Antibody Fv designs against UPF0248 protein APE_0939

The target is UPF0248 protein APE_0939 from Aeropyrum pernix.

Target sequence: MGRRRSDIYEAVRRVLNYPLEDRGDYSIVYRHRVEGVGEVLREARLESVARVDKWAVHLVNGDSIPLHRIVEIRGPRGETVWRRGLGWLEDLSSRRRTAD

Starting Fv, numbered sequentially along each chain: VH: EVQLLESGGGLVQPGGSLRLSCAASGFTFSSYYMSWVRQAPGKGLEWVSSISGSGGSTYYADSVKGRFTISRDNSKNTLYLQMNSLRAEDTAVYYCAREPDYRSDSADDSAVWGQGTTVTVSS VL: QAVLTQPASLSASPGASASLTCTLRSGLHVGLRNIYWYQQKPGSPPQYLLRYLSDSDKQQGSGVPSRFSGSKDASANAGILLISGLQSEDEADYYCMINQIKSQVFGGGTKLTVL

All structures and binding effects here are computed rather than measured, and may be mistaken.

1. Light-chain Q100→W, in CDR-L3, is predicted to improve binding over the starting Fv. The backbone hydrogen bond to target R77 survives, and the indole adds a broad surface against target E90, a likely source of the gain. Light-chain N34 also acquires a hydrogen bond to the backbone of target G78. This design becomes the template, on which substitutions are made and judged until a better one replaces it.

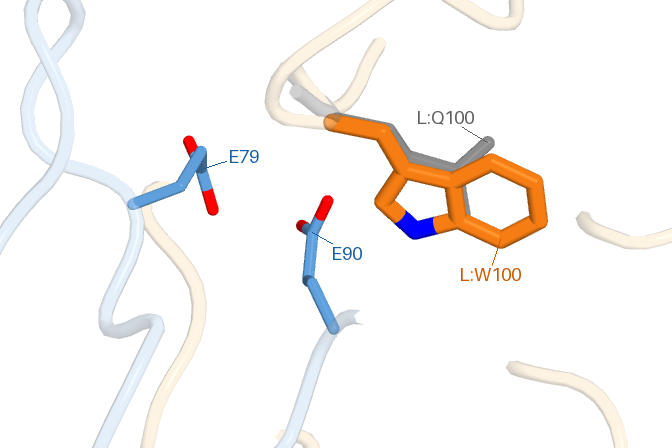
Light-chain Q100→W beside target E79 and E90, with the old side chain gray, the new one orange and target residues blue. Throughout, dashed lines are the polar contacts of just the one model drawn; the text follows the consensus of the predictions, so the two can differ.

2. With heavy-chain Y33→W + S110→L and light-chain L32→I + R33→H, predicted affinity falls sharply. In the template, heavy-chain Y33 hydrogen-bonds to target D22 and light-chain R33 pairs with target E90. A mostly neutral histidine would replace that charge poorly, but the new complex cannot be modelled reliably, and no single substitution can be blamed.

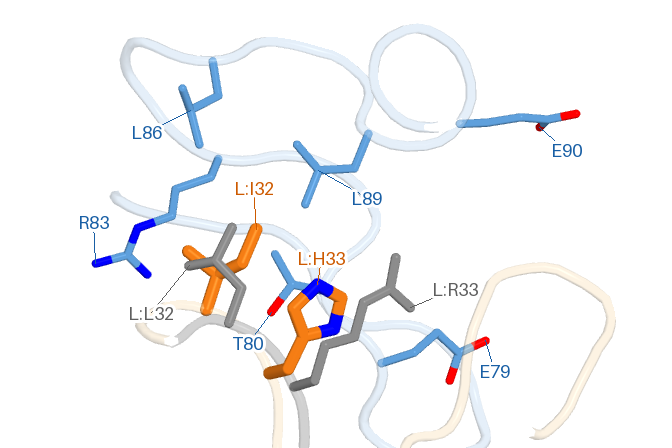
Light-chain L32→I + R33→H with target T80, R83 and E90.

3. Heavy-chain Y33→W + S54→R with light-chain L32→I + N99→I is predicted to impair binding. The new CDR-H2 arginine reaches target D25, but the light chain loses its salt bridge to target E90 and hydrogen bonds to target R77 and G78. These losses may outweigh the added ion pair.

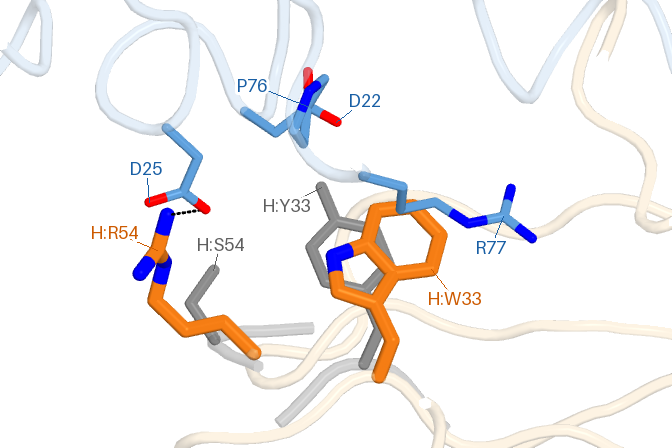
Heavy-chain Y33→W + S54→R with target D22, D25, P76 and R77.

4. Light-chain L28→F + L32→I + N99→F + W100→Q is predicted to destabilize the complex severely. It removes the indole lying against target E90 and puts a bulky ring at a position next to target R77. Lost packing and crowding are both plausible, though the modelled arrangement is too uncertain to show either.

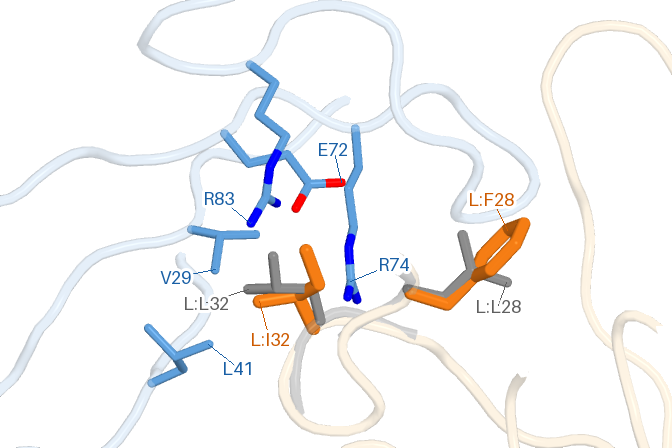
Light-chain L28→F + L32→I near target V29, L41 and R74, with the old binder laid onto the new pose.

5. Heavy-chain Y33→W alone leaves predicted binding essentially unchanged. Either CDR-H1 ring rests against target P76 and R77. The tyrosine's hydrogen bond to target D22 disappears, but heavy-chain S54 and S57 gain bonds to that residue, perhaps compensating. The template keeps tyrosine.

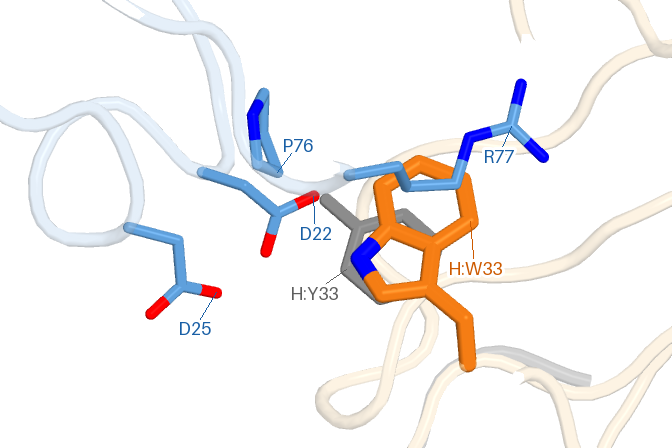
Heavy-chain Y33→W with target D22, P76 and R77.

6. Predicted affinity rises slightly with heavy-chain G53→K + D105→T and light-chain N99→I + Q104→E. In CDR-L3, isoleucine extends the asparagine's contact with target R77 to G78 and E79, while the CDR-H2 lysine only grazes target E21. The other two new residues make no lasting contact. The Fv shifts, gaining a hydrogen bond from heavy-chain S52 to target E21 and losing the pairing of light-chain R33 with target E90. Credit cannot be divided, and all four substitutions enter the template.

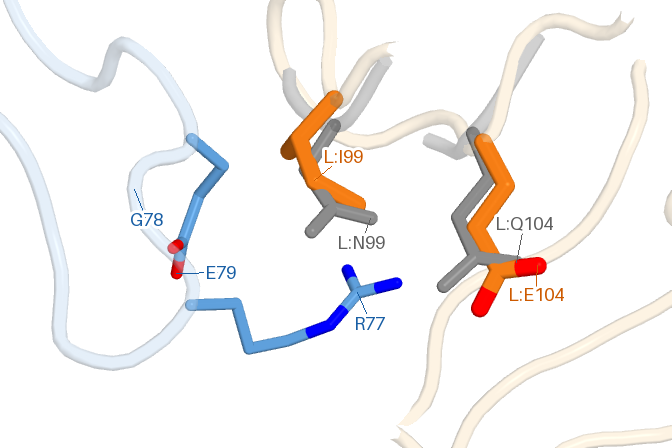
Light-chain N99→I + Q104→E beside target R77, G78 and E79, with the old binder laid onto the new pose.

7. Heavy-chain Y33→W + S54→R + A111→G with light-chain L32→I is predicted to stabilize the complex. Arginine turns the serine's hydrogen bond to target E21 into a salt bridge, and neighbouring heavy-chain K53 now pairs with target D22, so a basic CDR-H2 faces an acidic loop. The CDR-L1 isoleucine keeps contact with target L41 and R42 and adds packing against R74. The tryptophan stays against target R77, and the glycine has no steady partner. All four are carried forward. Three also occur in design 3, which suggests that their value depends on the surrounding sequence and pose.

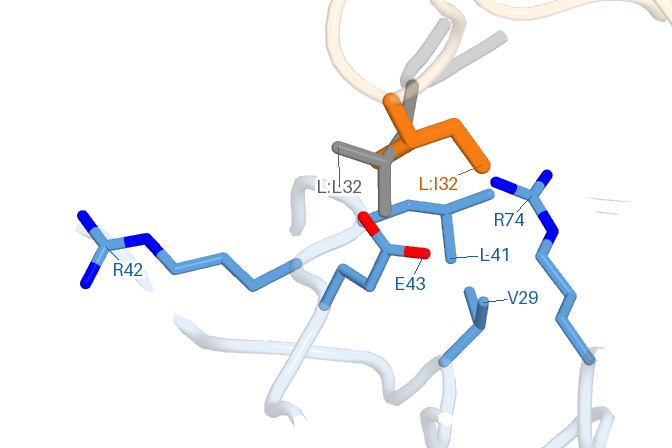
Light-chain L32→I with target L41, R42 and R74.

8. Light-chain R33→G is predicted to be harmless, though no improvement. In the template this CDR-L1 arginine lies near the like charge of target R74. Glycine removes that apparent repulsion, but heavy-chain R103 loses its salt bridge to target E43 as other contacts adjust. The effects may cancel, and the template stands.

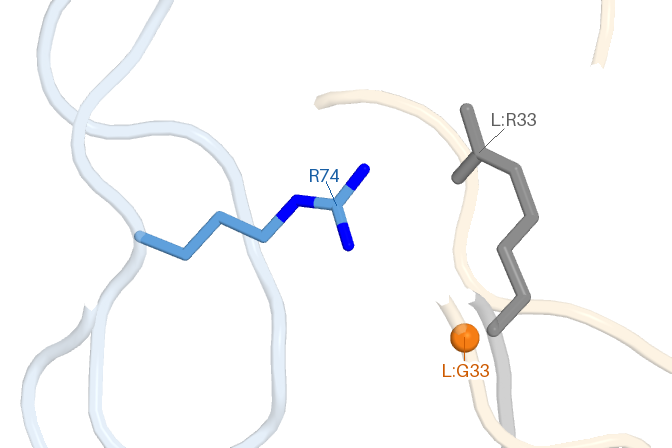
Light-chain R33→G beside target R74.

9. Predicted binding is about the same after light-chain H29→L. The CDR-L1 histidine lies against target L41, whereas leucine, in a shifted pose, merely brushes target L86. Heavy-chain K53 trades target D22 for D25, suggesting that the acidic patch offers alternative partners. The substitution is not retained.

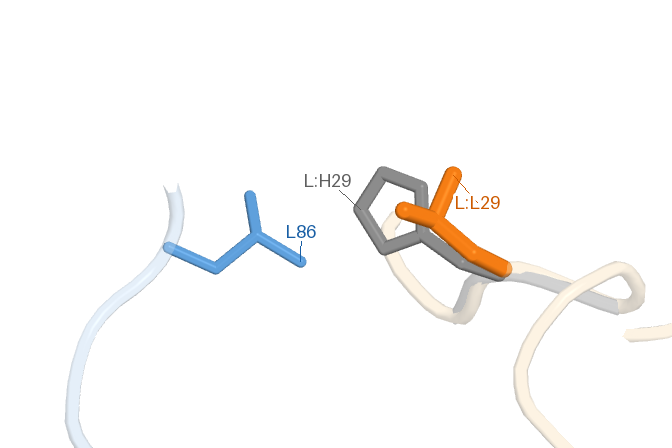
Light-chain H29→L near target L86, with the old binder laid onto the new pose.

10. Heavy-chain R54→W is predicted to be very harmful. The salt bridge to target E21 gives way to a glancing contact, the Fv moves, and bonds to target D22 and E90 are lost. Design 9 loses those same D22 and E90 bonds without penalty, so the likelier cause is local: a rigid, neutral indole suits this acidic loop poorly.

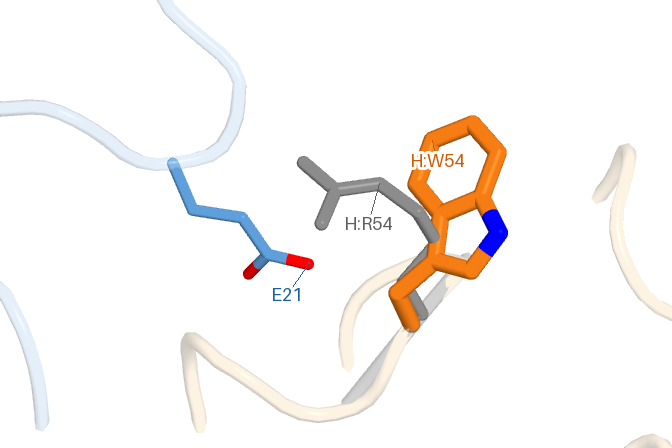
Heavy-chain R54→W near target E21, with the old binder laid onto the new pose.

11. Predicted binding is greatly reduced by heavy-chain S57→L + R103→N with light-chain I32→Q + E104→W. The design removes the serine's hydrogen bonds to target E90 and S94, the arginine's salt bridge to target E43 and the glutamate's to target R77. It also makes the partner of target L41 polar. No dependable structure emerges to separate these effects.

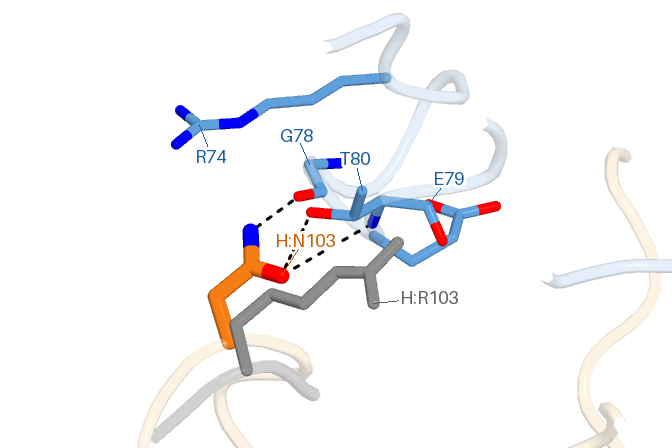
Heavy-chain R103→N near target R74, E79 and T80, with the old binder laid onto the new pose.

12. Heavy-chain R103→E, in CDR-H3, is predicted to impair binding severely. The arginine pairs with target E43 and lies against target D25 and R45. Glutamate would bring negative charge close to two carboxylates, so repulsion is a reasonable inference, although the Fv can no longer be placed with confidence.

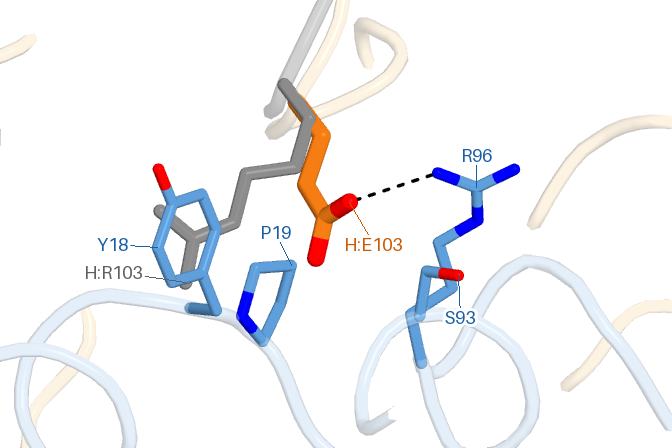
Heavy-chain R103→E near target Y18, P19 and R96, with the old binder laid onto the new pose.

13. Predicted affinity falls slightly with light-chain K102→Y. The CDR-L3 lysine forms a salt bridge with target E90 and a hydrogen bond to the backbone of target L89. Tyrosine gives up both, and a bond from its own backbone to target R77 may soften the loss. Lysine stays.

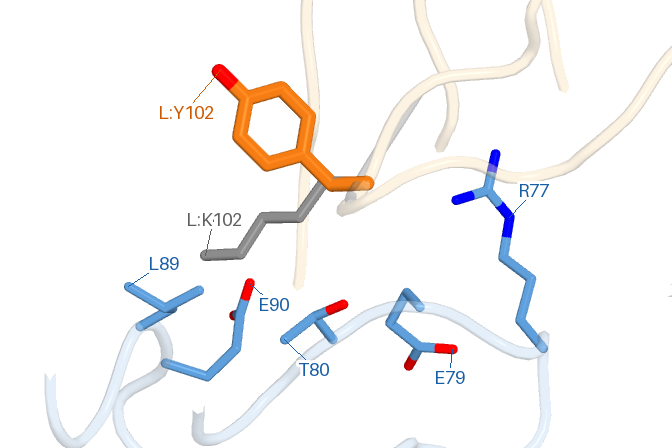
Light-chain K102→Y with target R77, L89 and E90.

14. Heavy-chain G56→T + R103→K with light-chain I99→H + K102→N is predicted to be strongly destabilizing. Positive charge is conserved at heavy-chain 103, but the isoleucine against target E79 and the lysine paired with target E90 are gone. The resulting model is too uncertain for contacts to explain the decline.

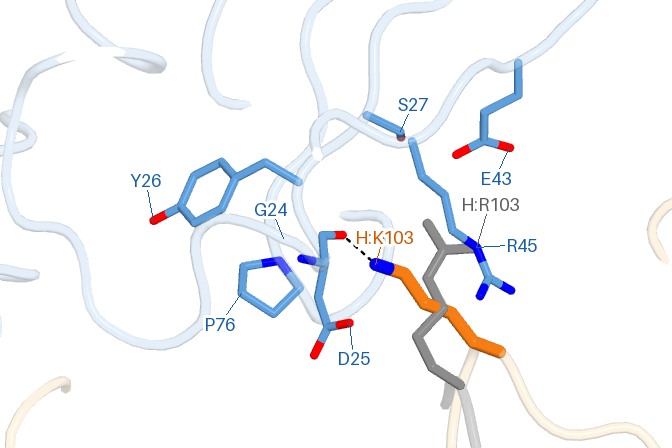
Heavy-chain R103→K with target D25, E43 and R45.

15. Heavy-chain R103→W is predicted to be slightly helpful. Tryptophan forfeits the salt bridge to target E43 but spreads across target D25, S27, E43 and R45, and hydrogen-bonds to the D25 backbone. Broader packing and relief from the like charge of target R45 probably repay the loss. Elsewhere, heavy-chain K53 gains a salt bridge to target D25 as heavy-chain R54 loses its own to target E21. This design becomes the template.

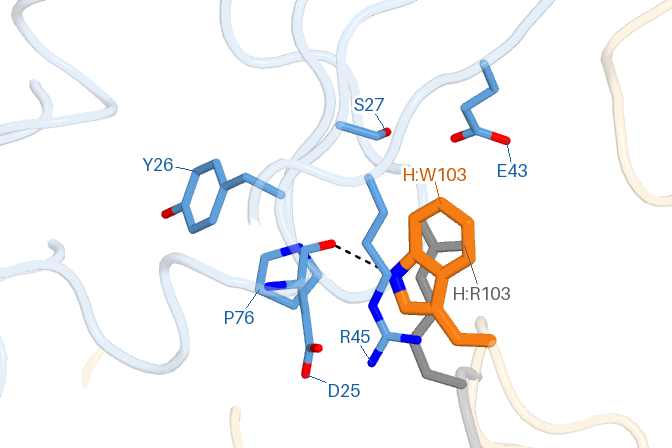
Heavy-chain R103→W with target D25, S27, E43 and R45.

16. With light-chain L53→K, predicted binding is improved. The CDR-L2 leucine scarcely reaches target E43, whereas the longer, charged lysine forms a salt bridge with it. This restores a cationic partner to that glutamate, apparently outweighing the nearness of target R74. The lysine joins the template.

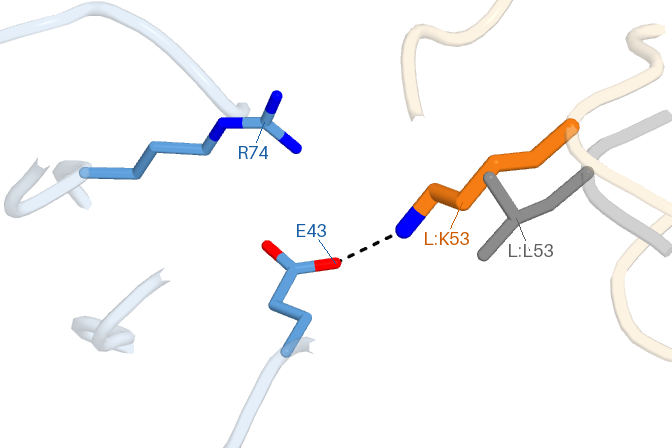
Light-chain L53→K with target E43 and R74.

17. The reversion heavy-chain W103→R is predicted to destabilize the complex. In a shifted pose, arginine regains the salt bridge to target E43 and keeps the bond to the target D25 backbone, but covers less surface and again approaches target R45. With light-chain K53 available to pair with the glutamate, a second cation seems less useful than an aromatic face.

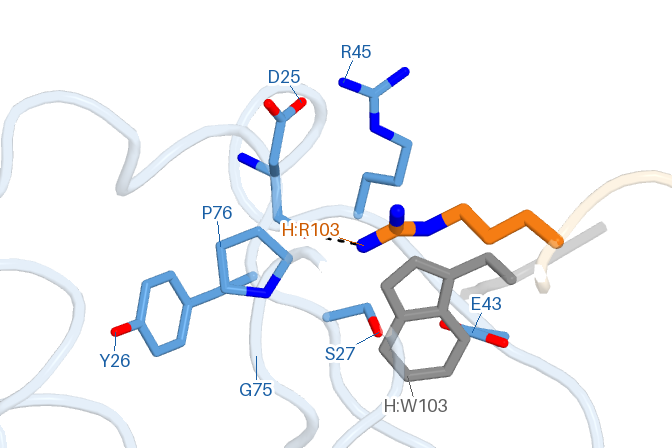
Heavy-chain W103→R near target D25, E43 and R45, with the old binder laid onto the new pose.

Design 16 is the best overall, with a confidently modelled interface and predicted binding far better than that of the starting Fv. It carries heavy-chain Y33→W + G53→K + S54→R + R103→W + D105→T + A111→G and light-chain L32→I + L53→K + N99→I + Q100→W + Q104→E.

Final Fv: VH: EVQLLESGGGLVQPGGSLRLSCAASGFTFSSYWMSWVRQAPGKGLEWVSSISKRGGSTYYADSVKGRFTISRDNSKNTLYLQMNSLRAEDTAVYYCAREPDYWSTSADDSGVWGQGTTVTVSS VL: QAVLTQPASLSASPGASASLTCTLRSGLHVGIRNIYWYQQKPGSPPQYLLRYKSDSDKQQGSGVPSRFSGSKDASANAGILLISGLQSEDEADYYCMIIWIKSEVFGGGTKLTVL

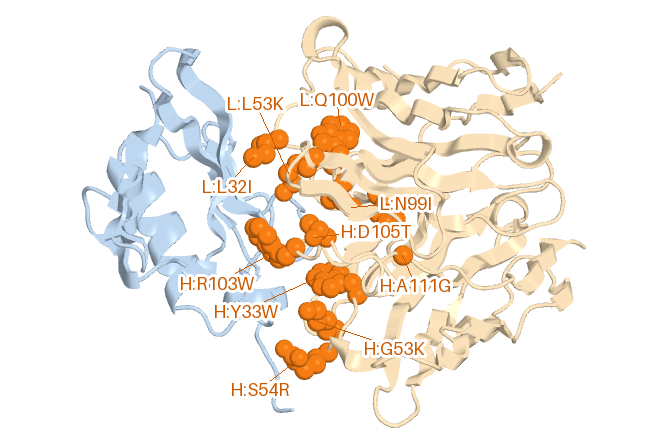
The final complex, with the target pale blue, the binder pale orange and side chains that differ from the start as orange spheres.

The predictions favor a binder that surrounds target R77 with carboxylates (heavy-chain E99, light-chain E104) and aromatic rings (heavy-chain Y102, and tyrosine or tryptophan at heavy-chain 33). They favor basic residues at heavy-chain 53 and 54, facing the acidic patch of target E21, D22 and D25. Around target E43 and R45, the preferred arrangement divides the work: tryptophan at heavy-chain 103 supplies packing, and lysine at light-chain 53 supplies charge.

Isoleucines at light-chain 32 and 99 cover target L41 and E79, respectively, though neither is tested alone. Light-chain 102 mildly prefers lysine to tyrosine. Tryptophan at light-chain 100 is favored when introduced, although it is not among the final contacts. The predictions argue most clearly against glutamate at heavy-chain 103, tryptophan at heavy-chain 54, and stripping several polar contacts at once.